Binder edits against a DUF4326 domain-containing protein

The target was a DUF4326 domain-containing protein from Rhodobacterales.

Target sequence: MSPKRIQMTRQKPWRHEHPDAVIVARPSKWGNPFKIGAARCSRRGGTYLEERVKDAETAVRFFRDMLSYQKRPYPSQEEIAAELRGRDLACWCPLDQPCHADVLLELANRDA

Starting minibinder: GQEEYEFTEGDKELLEAFRPILKEWFDENGIPKSVQDSMSDRQLLVIVVKFAEEDEDAAMDFAKSLQ

Computed backbone of the complex, before any changes:
């Protein structure tokens, strides 16, 4: 079966059916540092540009950008593959919402 | 009465899963080991719930309030 994203809840046990799932929510090292309401500053032609994380889709876009530039401490692409390949990933995000876990699933399970 | 309505099976799973994660977070934020070792499972669950609510400041405030 293909690895998938799991929504953690307090009300319903989830780990029994997913004993190898890795938690990717903060404060795990796999968490997305771009939470809604945070701001990111960037430089474009000598002009500073501030972008706010206004929604989950923006948080995921900033997360993907961070992985491309490796500007923040975060596990490397090699670590993502070594530790997350084939594993279900657990986060609080509702399954019908964008989540950085989807990016991690894509990267961890890409054929090398 | 004979039931423990305060810890569900979901609570127990979260505690087990988050315990090593929270230990690293406590270490990174300078929470003394003596404070970490004295935390009850109920206190740890409060911190987990604060993270679920995306209130990391409240999680830190709670952790720092413990002896």
């Amino acid at each position: 079966m293909s690895p998938k994203r799991i929504q953690m809840t307090r009300q319903k046990p989830w780990r029994h059916e997913h004993p190898d799932a890795v938690i990717v929510a903060r404060p795990s090292k796999w968490g997305n540092p771009f939470k809604i309401g945070a701001a990111r500053c960037s430089r474009r032609g000598g002009t500073y540009l501030e972008e706010r994380v206004k929604d989950a889709e923006t948080a995921v876009r900033f997360f993907r950008d961070m992985l491309s530039y490796q500007k923040r401490p975060y596990p490397s692409q090699e670590e993502i593959a070594a530790e997350l390949r084939g594993r279900d990933l657990a986060c609080w995000c509702p399954l019908d919402q964008p989540c950085h876990a989807d990016v991690l699933l894509e990267l961890a399970n890409r054929d090398a | 009465g004979q039931e423990e309505y305060e810890f569900t099976e979901g609570d127990k799973e979260l505690l087990e899963a988050f315990r090593p994660i929270l230990k690293e977070w406590f270490d990174e934020n300078g929470i003394p080991k003596s404070v970490q070792d004295s935390m009850s499972d109920r206190q740890l669950l409060v911190i987990v719930v604060k993270f679920a609510e995306e209130d990391e400041d409240a999680a830190m405030d709670f952790a720092k309030s413990l002896q």

All structures and outcomes described here come from computed models of the binding interface, and none was measured.

The first round made E16W and A17Y in the binder's first helix. With both in the sequence, predicted affinity was lower than for the starting design. Binder Glu16 had formed a salt bridge with target Arg15, whereas tryptophan only lay against that residue. Ala17 had also touched Arg15, and tyrosine extended its reach to target Trp14 and Ile23. The added contact may not have made up for the lost charge pair, though the two edits were not separated. The starting design was kept.

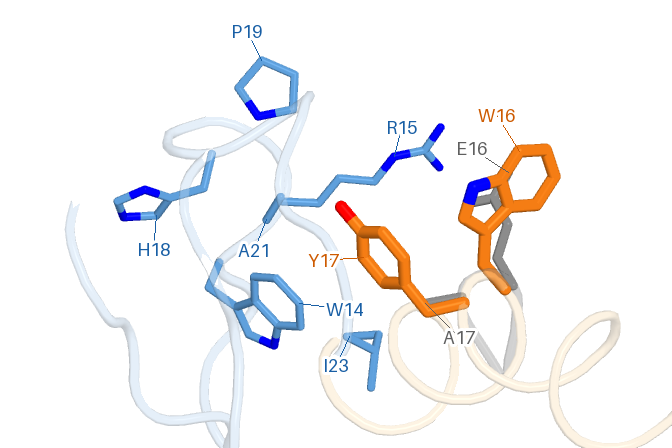
E16W and A17Y beside target Trp14, Arg15 and Ile23, with old side chains in gray, new ones in orange and target residues in blue. Dashes in these pictures mark polar contacts in a single prediction; a bond that most other predictions lack is treated as absent in the text.

Round two combined E13W in the first helix with V48E in the third. The pair seemed to diminish predicted affinity sharply and was dropped. Binder Glu13 had rested against target Pro13 and Arg15 and hydrogen bonded to the backbone of Trp14 and Arg15, while binder Val48 had touched target Trp92. The variant could not be placed reliably, so its contacts are unknown. Removing a hydrogen bond acceptor and putting a charge at a nonpolar contact could each have done harm.

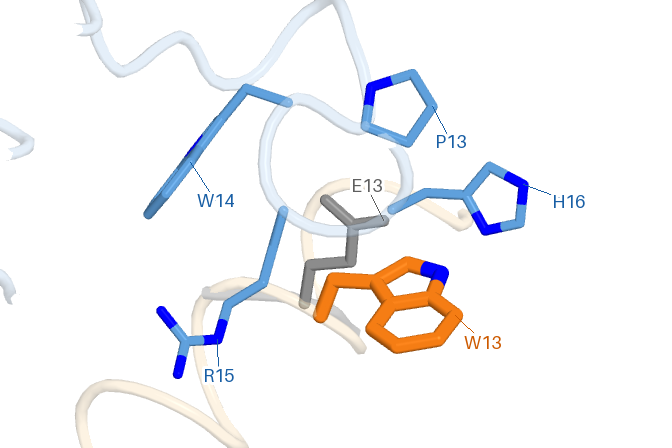
E13W near target Pro13, Trp14, Arg15 and His16.

Round three made E9I, in the loop before the first helix, and D11H, in that helix. Predicted binding trailed that of the starting design by a wide margin, and neither edit was kept. Binder Glu9 had only grazed target Pro13, but Asp11 had formed a salt bridge with target Arg10. The model gave no dependable arrangement for this complex. Histidine cannot supply the negative charge, which makes D11H the likelier cause, although it was not tested alone.

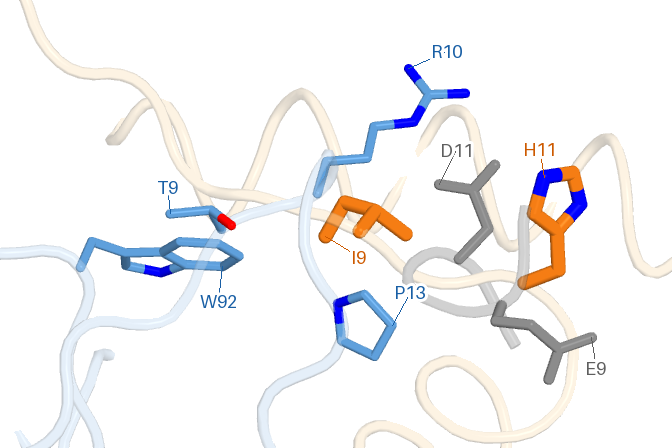
D11H and E9I laid onto the earlier design's pose, near target Thr9, Arg10, Pro13 and Trp92.

Round four made E13D. This variant was predicted to gain affinity for the target and became the best design so far. Aspartate preserved the glutamate's hydrogen bonds to the backbone of target Trp14 and Arg15 and its contacts with Pro13 and Arg15, and added packing against Trp14. Nearby, binder Thr8 and Asp11 gained hydrogen bonds to the backbone of target Arg10, and Glu9 settled against target Pro13. The shorter side chain probably let this end of the helix sit closer while offering the same acidic group.

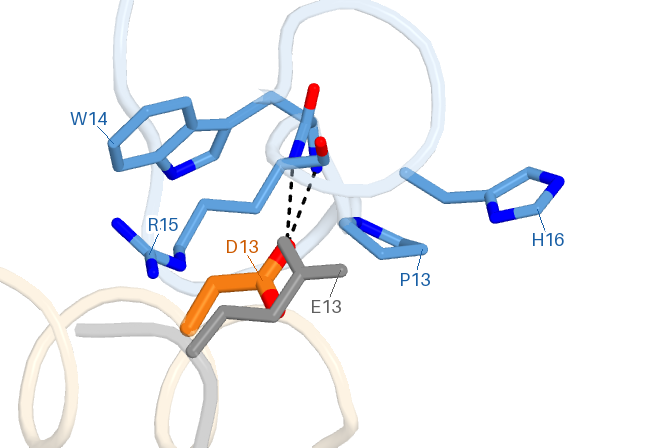
E13D with target Pro13, Trp14, Arg15 and His16.

Round five added T8K in the loop and A17G in the first helix. Once these were in the sequence, predicted affinity was higher, and both were carried forward with E13D. Binder Thr8 had hydrogen bonded to the backbone of target Arg10, and lysine lay against that residue instead. Ala17 had by then been touching target Trp14, Arg15 and Ile23, while glycine only brushed the latter two. Binder Gly10 gained a backbone-to-backbone hydrogen bond with Arg10, as Asp11 lost its own and its packing there, and Glu9 eased away from target Pro13. Removing the methyl group may have let the helix settle differently, but the contacts do not clearly explain the gain or assign it to either edit.

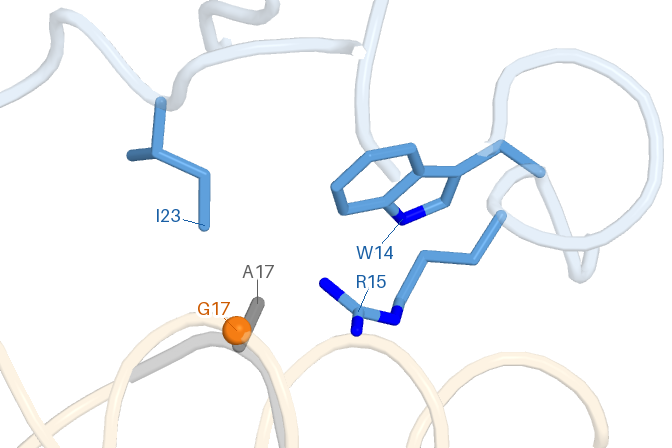
A17G facing target Trp14, Arg15 and Ile23.

Round six made E6K in the same loop. It seemed to leave predicted affinity intact and was not adopted. Binder Glu6 had hardly reached target Arg10, and Lys6 hydrogen bonded to it through its own backbone. Such a bond needs no particular side chain, which may be why reversing the charge mattered so little.

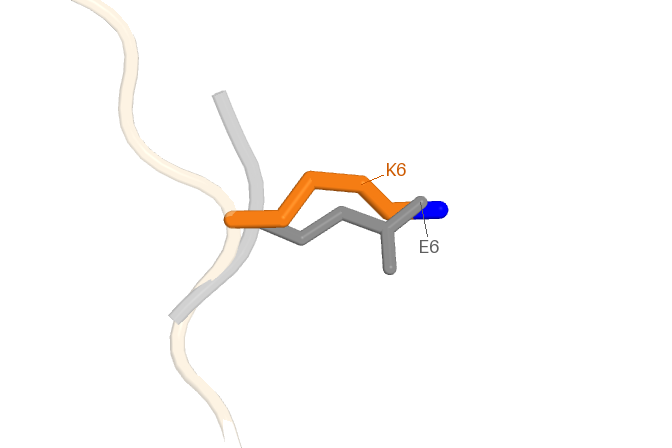
E6K, with no target residue close enough to be drawn.

Round seven paired F51Y in the third helix with E54D in the loop after it. Modelled binding resembled that of the best design so far, which stayed in place. Tyrosine covered target Arg26 and Pro27 as phenylalanine had, suggesting that the ring was what counted. Binder Glu54 had formed a salt bridge with Arg26, touched target Lys35 and hydrogen bonded to the backbone of Ile36. The shorter aspartate kept only the salt bridge, at no evident cost.

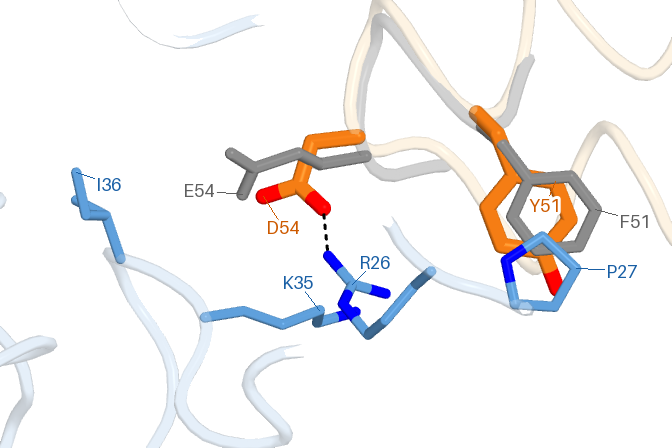
F51Y and E54D near target Arg26, Pro27, Lys35 and Ile36.

Round eight made K8S. The variant was expected to keep about the same affinity, so Lys8 stayed. Serine traded the lysine's packing against target Arg10 for a hydrogen bond to its backbone, like the one threonine had made. Binder Glu9 regained target Pro13, while Gly10 lost its backbone bond to Arg10 and Glu54 left target Lys35. Lysine was apparently dispensable, which hints that A17G mattered more in round five without proving it.

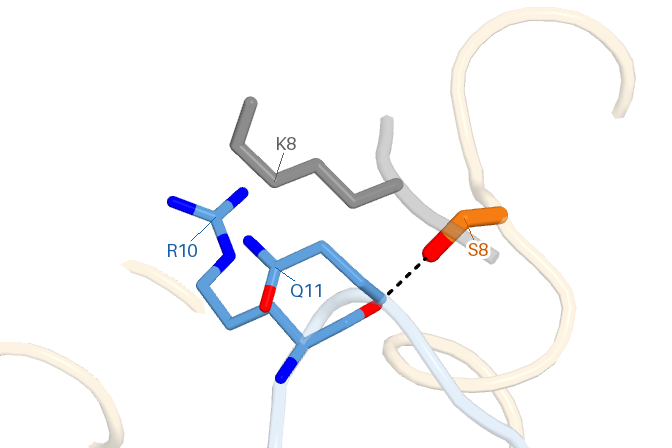
K8S beside target Arg10 and Gln11.

Round nine made F18Y in the first helix and E56D in the fourth. With these in the sequence, predicted affinity was essentially unchanged, and neither was retained. Binder Phe18 had sat among target Met8, Ile23, Pro27 and Trp92. Tyrosine lost the Pro27 contact, held the others and added a hydrogen bond to Trp92, perhaps an even trade in a largely nonpolar patch. Binder Asp56 kept the glutamate's salt bridge with target Arg26.

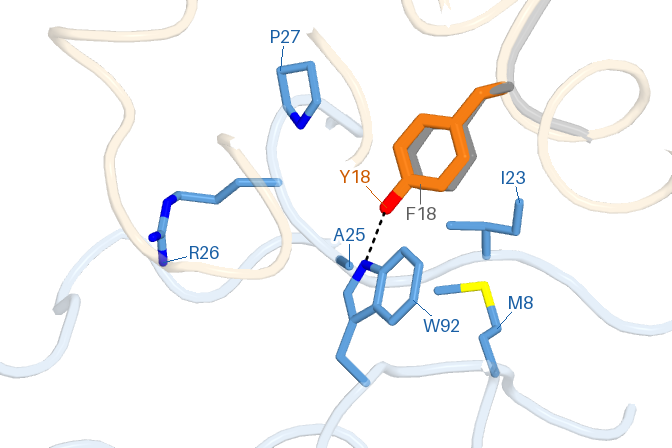
F18Y among target Met8, Ile23, Pro27 and Trp92.

Round ten made E56Y. It appeared to leave computed affinity where it was and was set aside. Tyrosine lay against target Arg26 in place of the glutamate's salt bridge, and binder Glu54 lost its bridge to that arginine too. Either the ring compensated, as aromatic rings can against arginine, or those charge pairs contributed little.

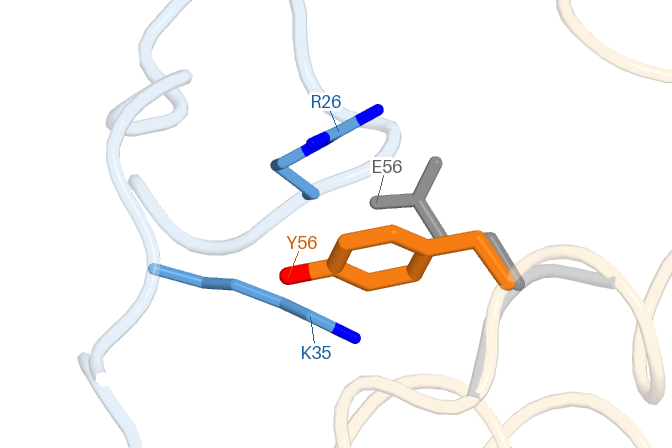
E56Y near target Arg26 and Lys35.

Round eleven made W25Y in the first helix. Predicted binding was similar to that of the best design so far, so the tryptophan remained. Both residues rested on target Pro27. Proline stacks well against aromatic faces, and the smaller ring apparently sufficed.

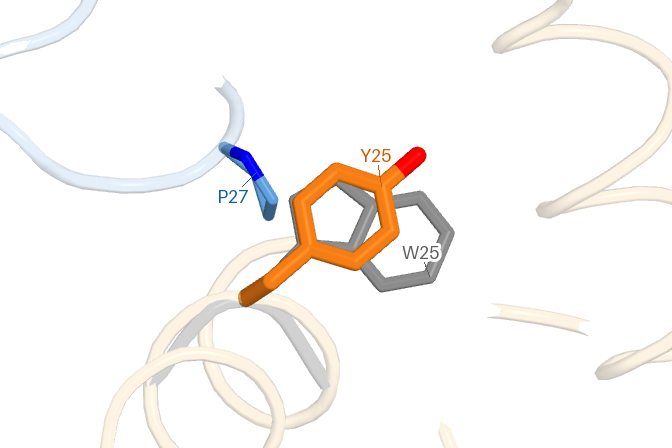
W25Y against target Pro27.

Round twelve made E54D alone. This variant was predicted to hold its affinity and was not taken up. Aspartate kept the salt bridge with target Arg26 and the contact with Lys35 but lost the hydrogen bond to the Ile36 backbone. Binder Glu56 also lost its bridge to Arg26. As in round seven, the longer reach of glutamate seemed unnecessary.

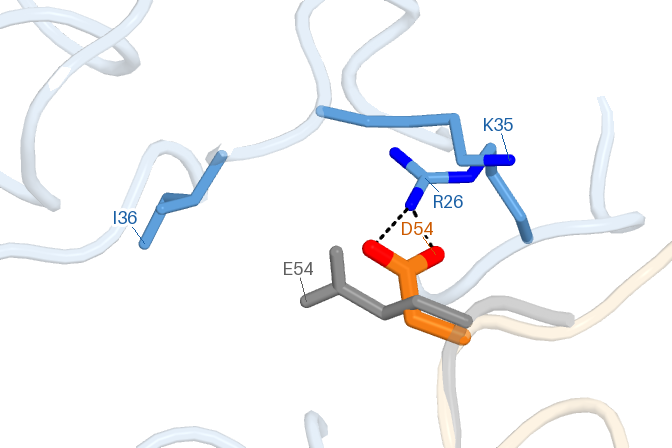
E54D near target Arg26, Lys35 and Ile36.

Round thirteen made A52E in the third helix. With it in place, modelled affinity stayed about level, and the alanine was kept. Both side chains touched target Trp92. Glutamate may have offered its methylene groups to the ring while leaving its charge exposed to water.

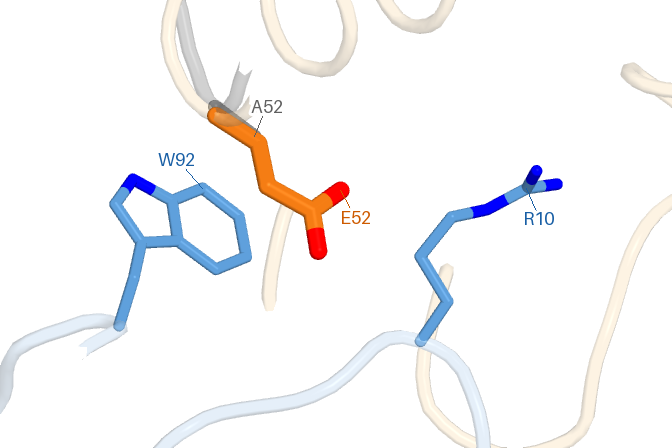
A52E near target Arg10 and Trp92.

Round fourteen made E3D near the binder's amino terminus. It seemed to have no real effect on predicted affinity and was not carried forward. Glu3 had only skimmed target Arg10, and aspartate made no lasting contact with the target, so there was probably little to lose.

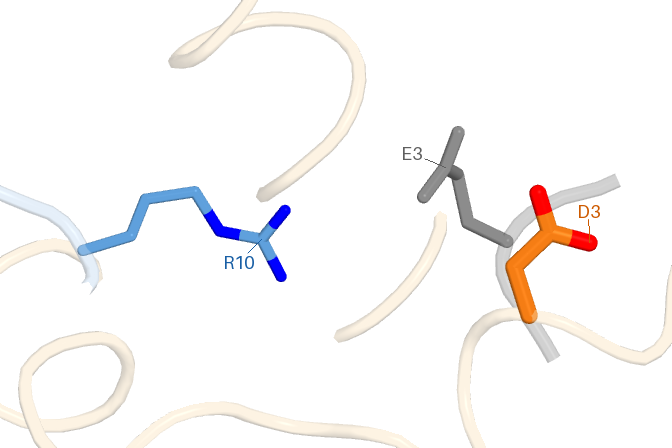
E3D with target Arg10.

Round fifteen combined L14E in the first helix with A52W in the third. Predicted binding fell behind that of the best design so far, and the pair was discarded. Binder Leu14 had nestled against target Met8, Arg10 and Trp92, and Ala52 had also touched Trp92. The variant bound in a different pose in the model, with Glu14 hydrogen bonded to the backbone of target Cys41 and Trp52 against target Arg40 and Arg72. A charge in the nonpolar patch, excess bulk beside Trp92, or both may have displaced the binder.

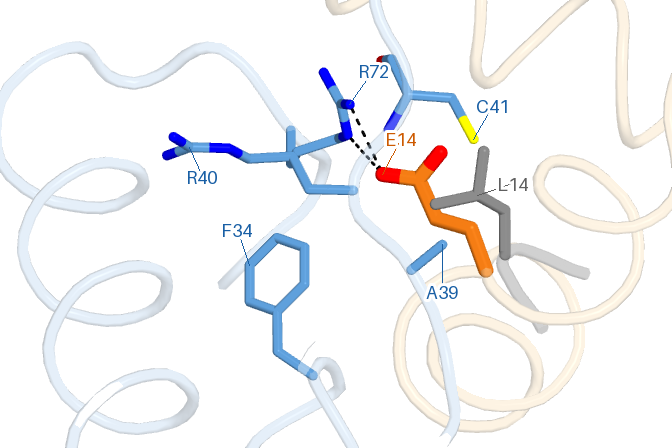
L14E near target Phe34, Arg40, Cys41 and Arg72, with the old binder laid onto the new pose.

Round sixteen made E9S in the loop before the first helix. The variant was expected to retain its affinity, and Glu9 stayed. Both residues made only glancing contact with target Arg10, Gln11 and Pro13, and elsewhere binder Glu54 slipped off target Lys35. The charge at position 9 seemed unimportant, which fits Asp11 being the greater loss in round three.

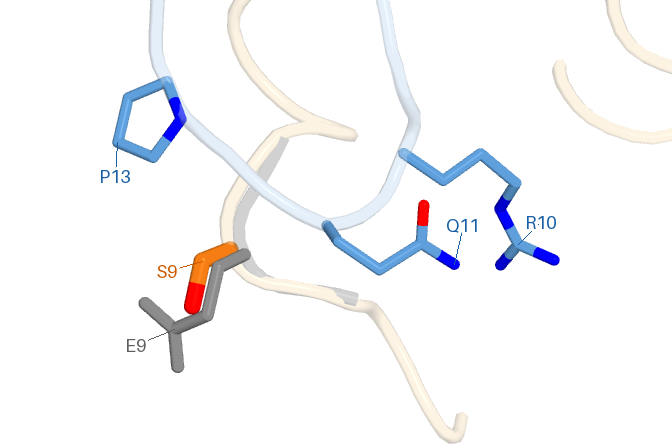
E9S near target Arg10, Gln11 and Pro13.

Round seventeen made D11K and F18V, both in the first helix. Once they were in the sequence, predicted affinity was far lower, and both were rejected. Lysine replaced the salt bridge to target Arg10 with a like charge that scarcely met it. Valine gave up the phenylalanine's contacts with target Met8, Pro27 and Trp92 and only just reached Ile23. Binder Lys8 and Gly10 also lost their hold on Arg10, and Asp13 its packing with target Trp14. New contacts from binder Glu6, Phe7 and Glu9 to target Lys12, Gln11 and Pro13, respectively, evidently did not compensate. Either edit could account for much of the loss.

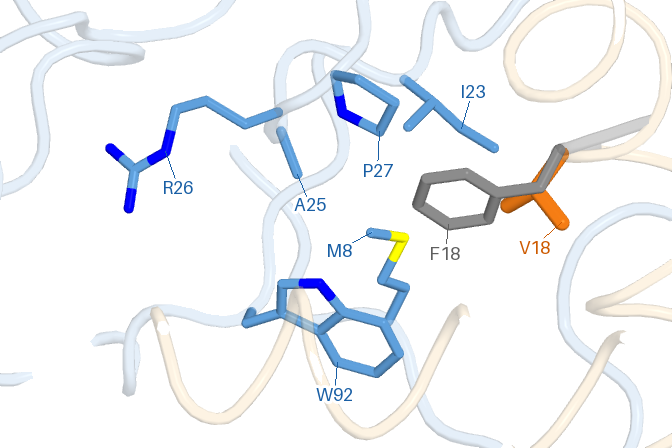
F18V among target Met8, Ile23, Pro27 and Trp92.

Round eighteen made E6T in the loop before the first helix. It appeared to leave predicted affinity intact and was not kept. Where glutamate had only grazed target Arg10, threonine bonded to it through its own backbone, as lysine had, while binder Glu54 lost contact with target Lys35. The side chain here again seemed to matter little.

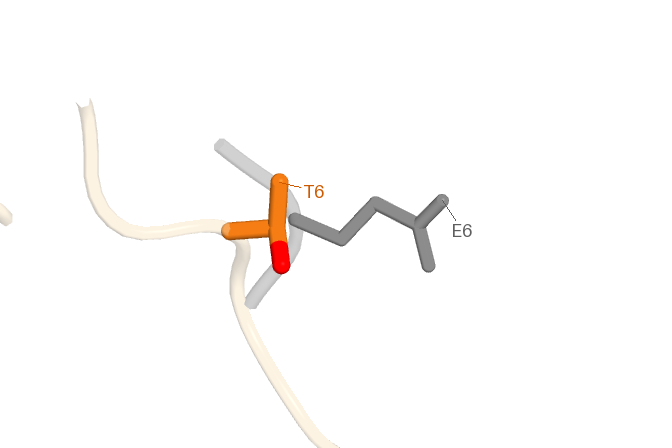
E6T, with no target residue near enough to be drawn.

Round nineteen made A63V in the fourth helix. Computed binding resembled that of the best design so far, and the edit was left out. Neither alanine nor valine stayed in contact with the target, so the extra bulk presumably had no bearing on the interface.

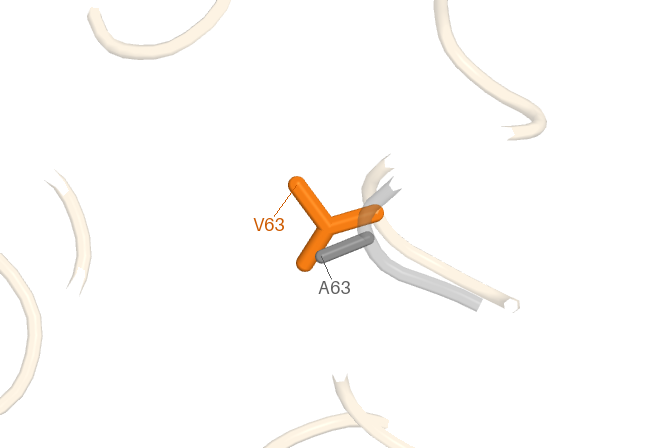
A63V, with no target residue within drawing range.

The best design overall came from round five and carried T8K, E13D and A17G. Its modelled interface was confident, and it was predicted to bind far better than the starting design.

Final sequence: GQEEYEFKEGDKDLLEGFRPILKEWFDENGIPKSVQDSMSDRQLLVIVVKFAEEDEDAAMDFAKSLQ

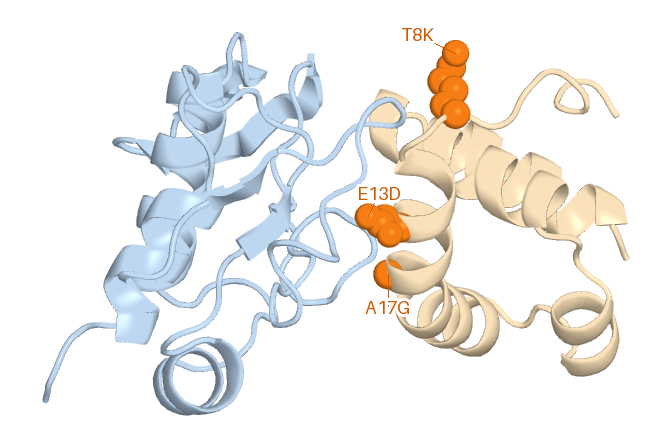
The whole final complex, with the target in pale blue, the binder in pale orange and the side chains that differ from the start as orange spheres.

The predictions favor a binder whose first helix covers the target's nonpolar patch of Met8, Ile23, Pro27 and Trp92. That means a hydrophobic residue such as leucine at binder position 14 and an aromatic ring at 18. Binder Val48 and Ala52 complete the contact with Trp92, while Ile21, Leu22 and aromatic residues at 25 and 51 cover Pro27. Tyrosine was tolerated at 18, 25 and 51.

They also favor acidic residues facing the target's Arg10 to Arg15 loop: Asp11 for Arg10, Glu16 for Arg15, and Asp13 for the backbone of Trp14 and Arg15. Aspartate at 13 was the only edit to improve predicted binding by itself. Position 17 appears best kept small. Binder Glu54 and Glu56 pair with target Arg26 but tolerated substitution, as did positions 3, 6, 8, 9 and 63.

The predictions argue against losing the acid at 11, shrinking the ring at 18, placing a charge at 14 or 48, and putting large aromatics at 13, 16, 17 or 52. Each of these warnings rests on paired edits, so the blame within each pair remains uncertain.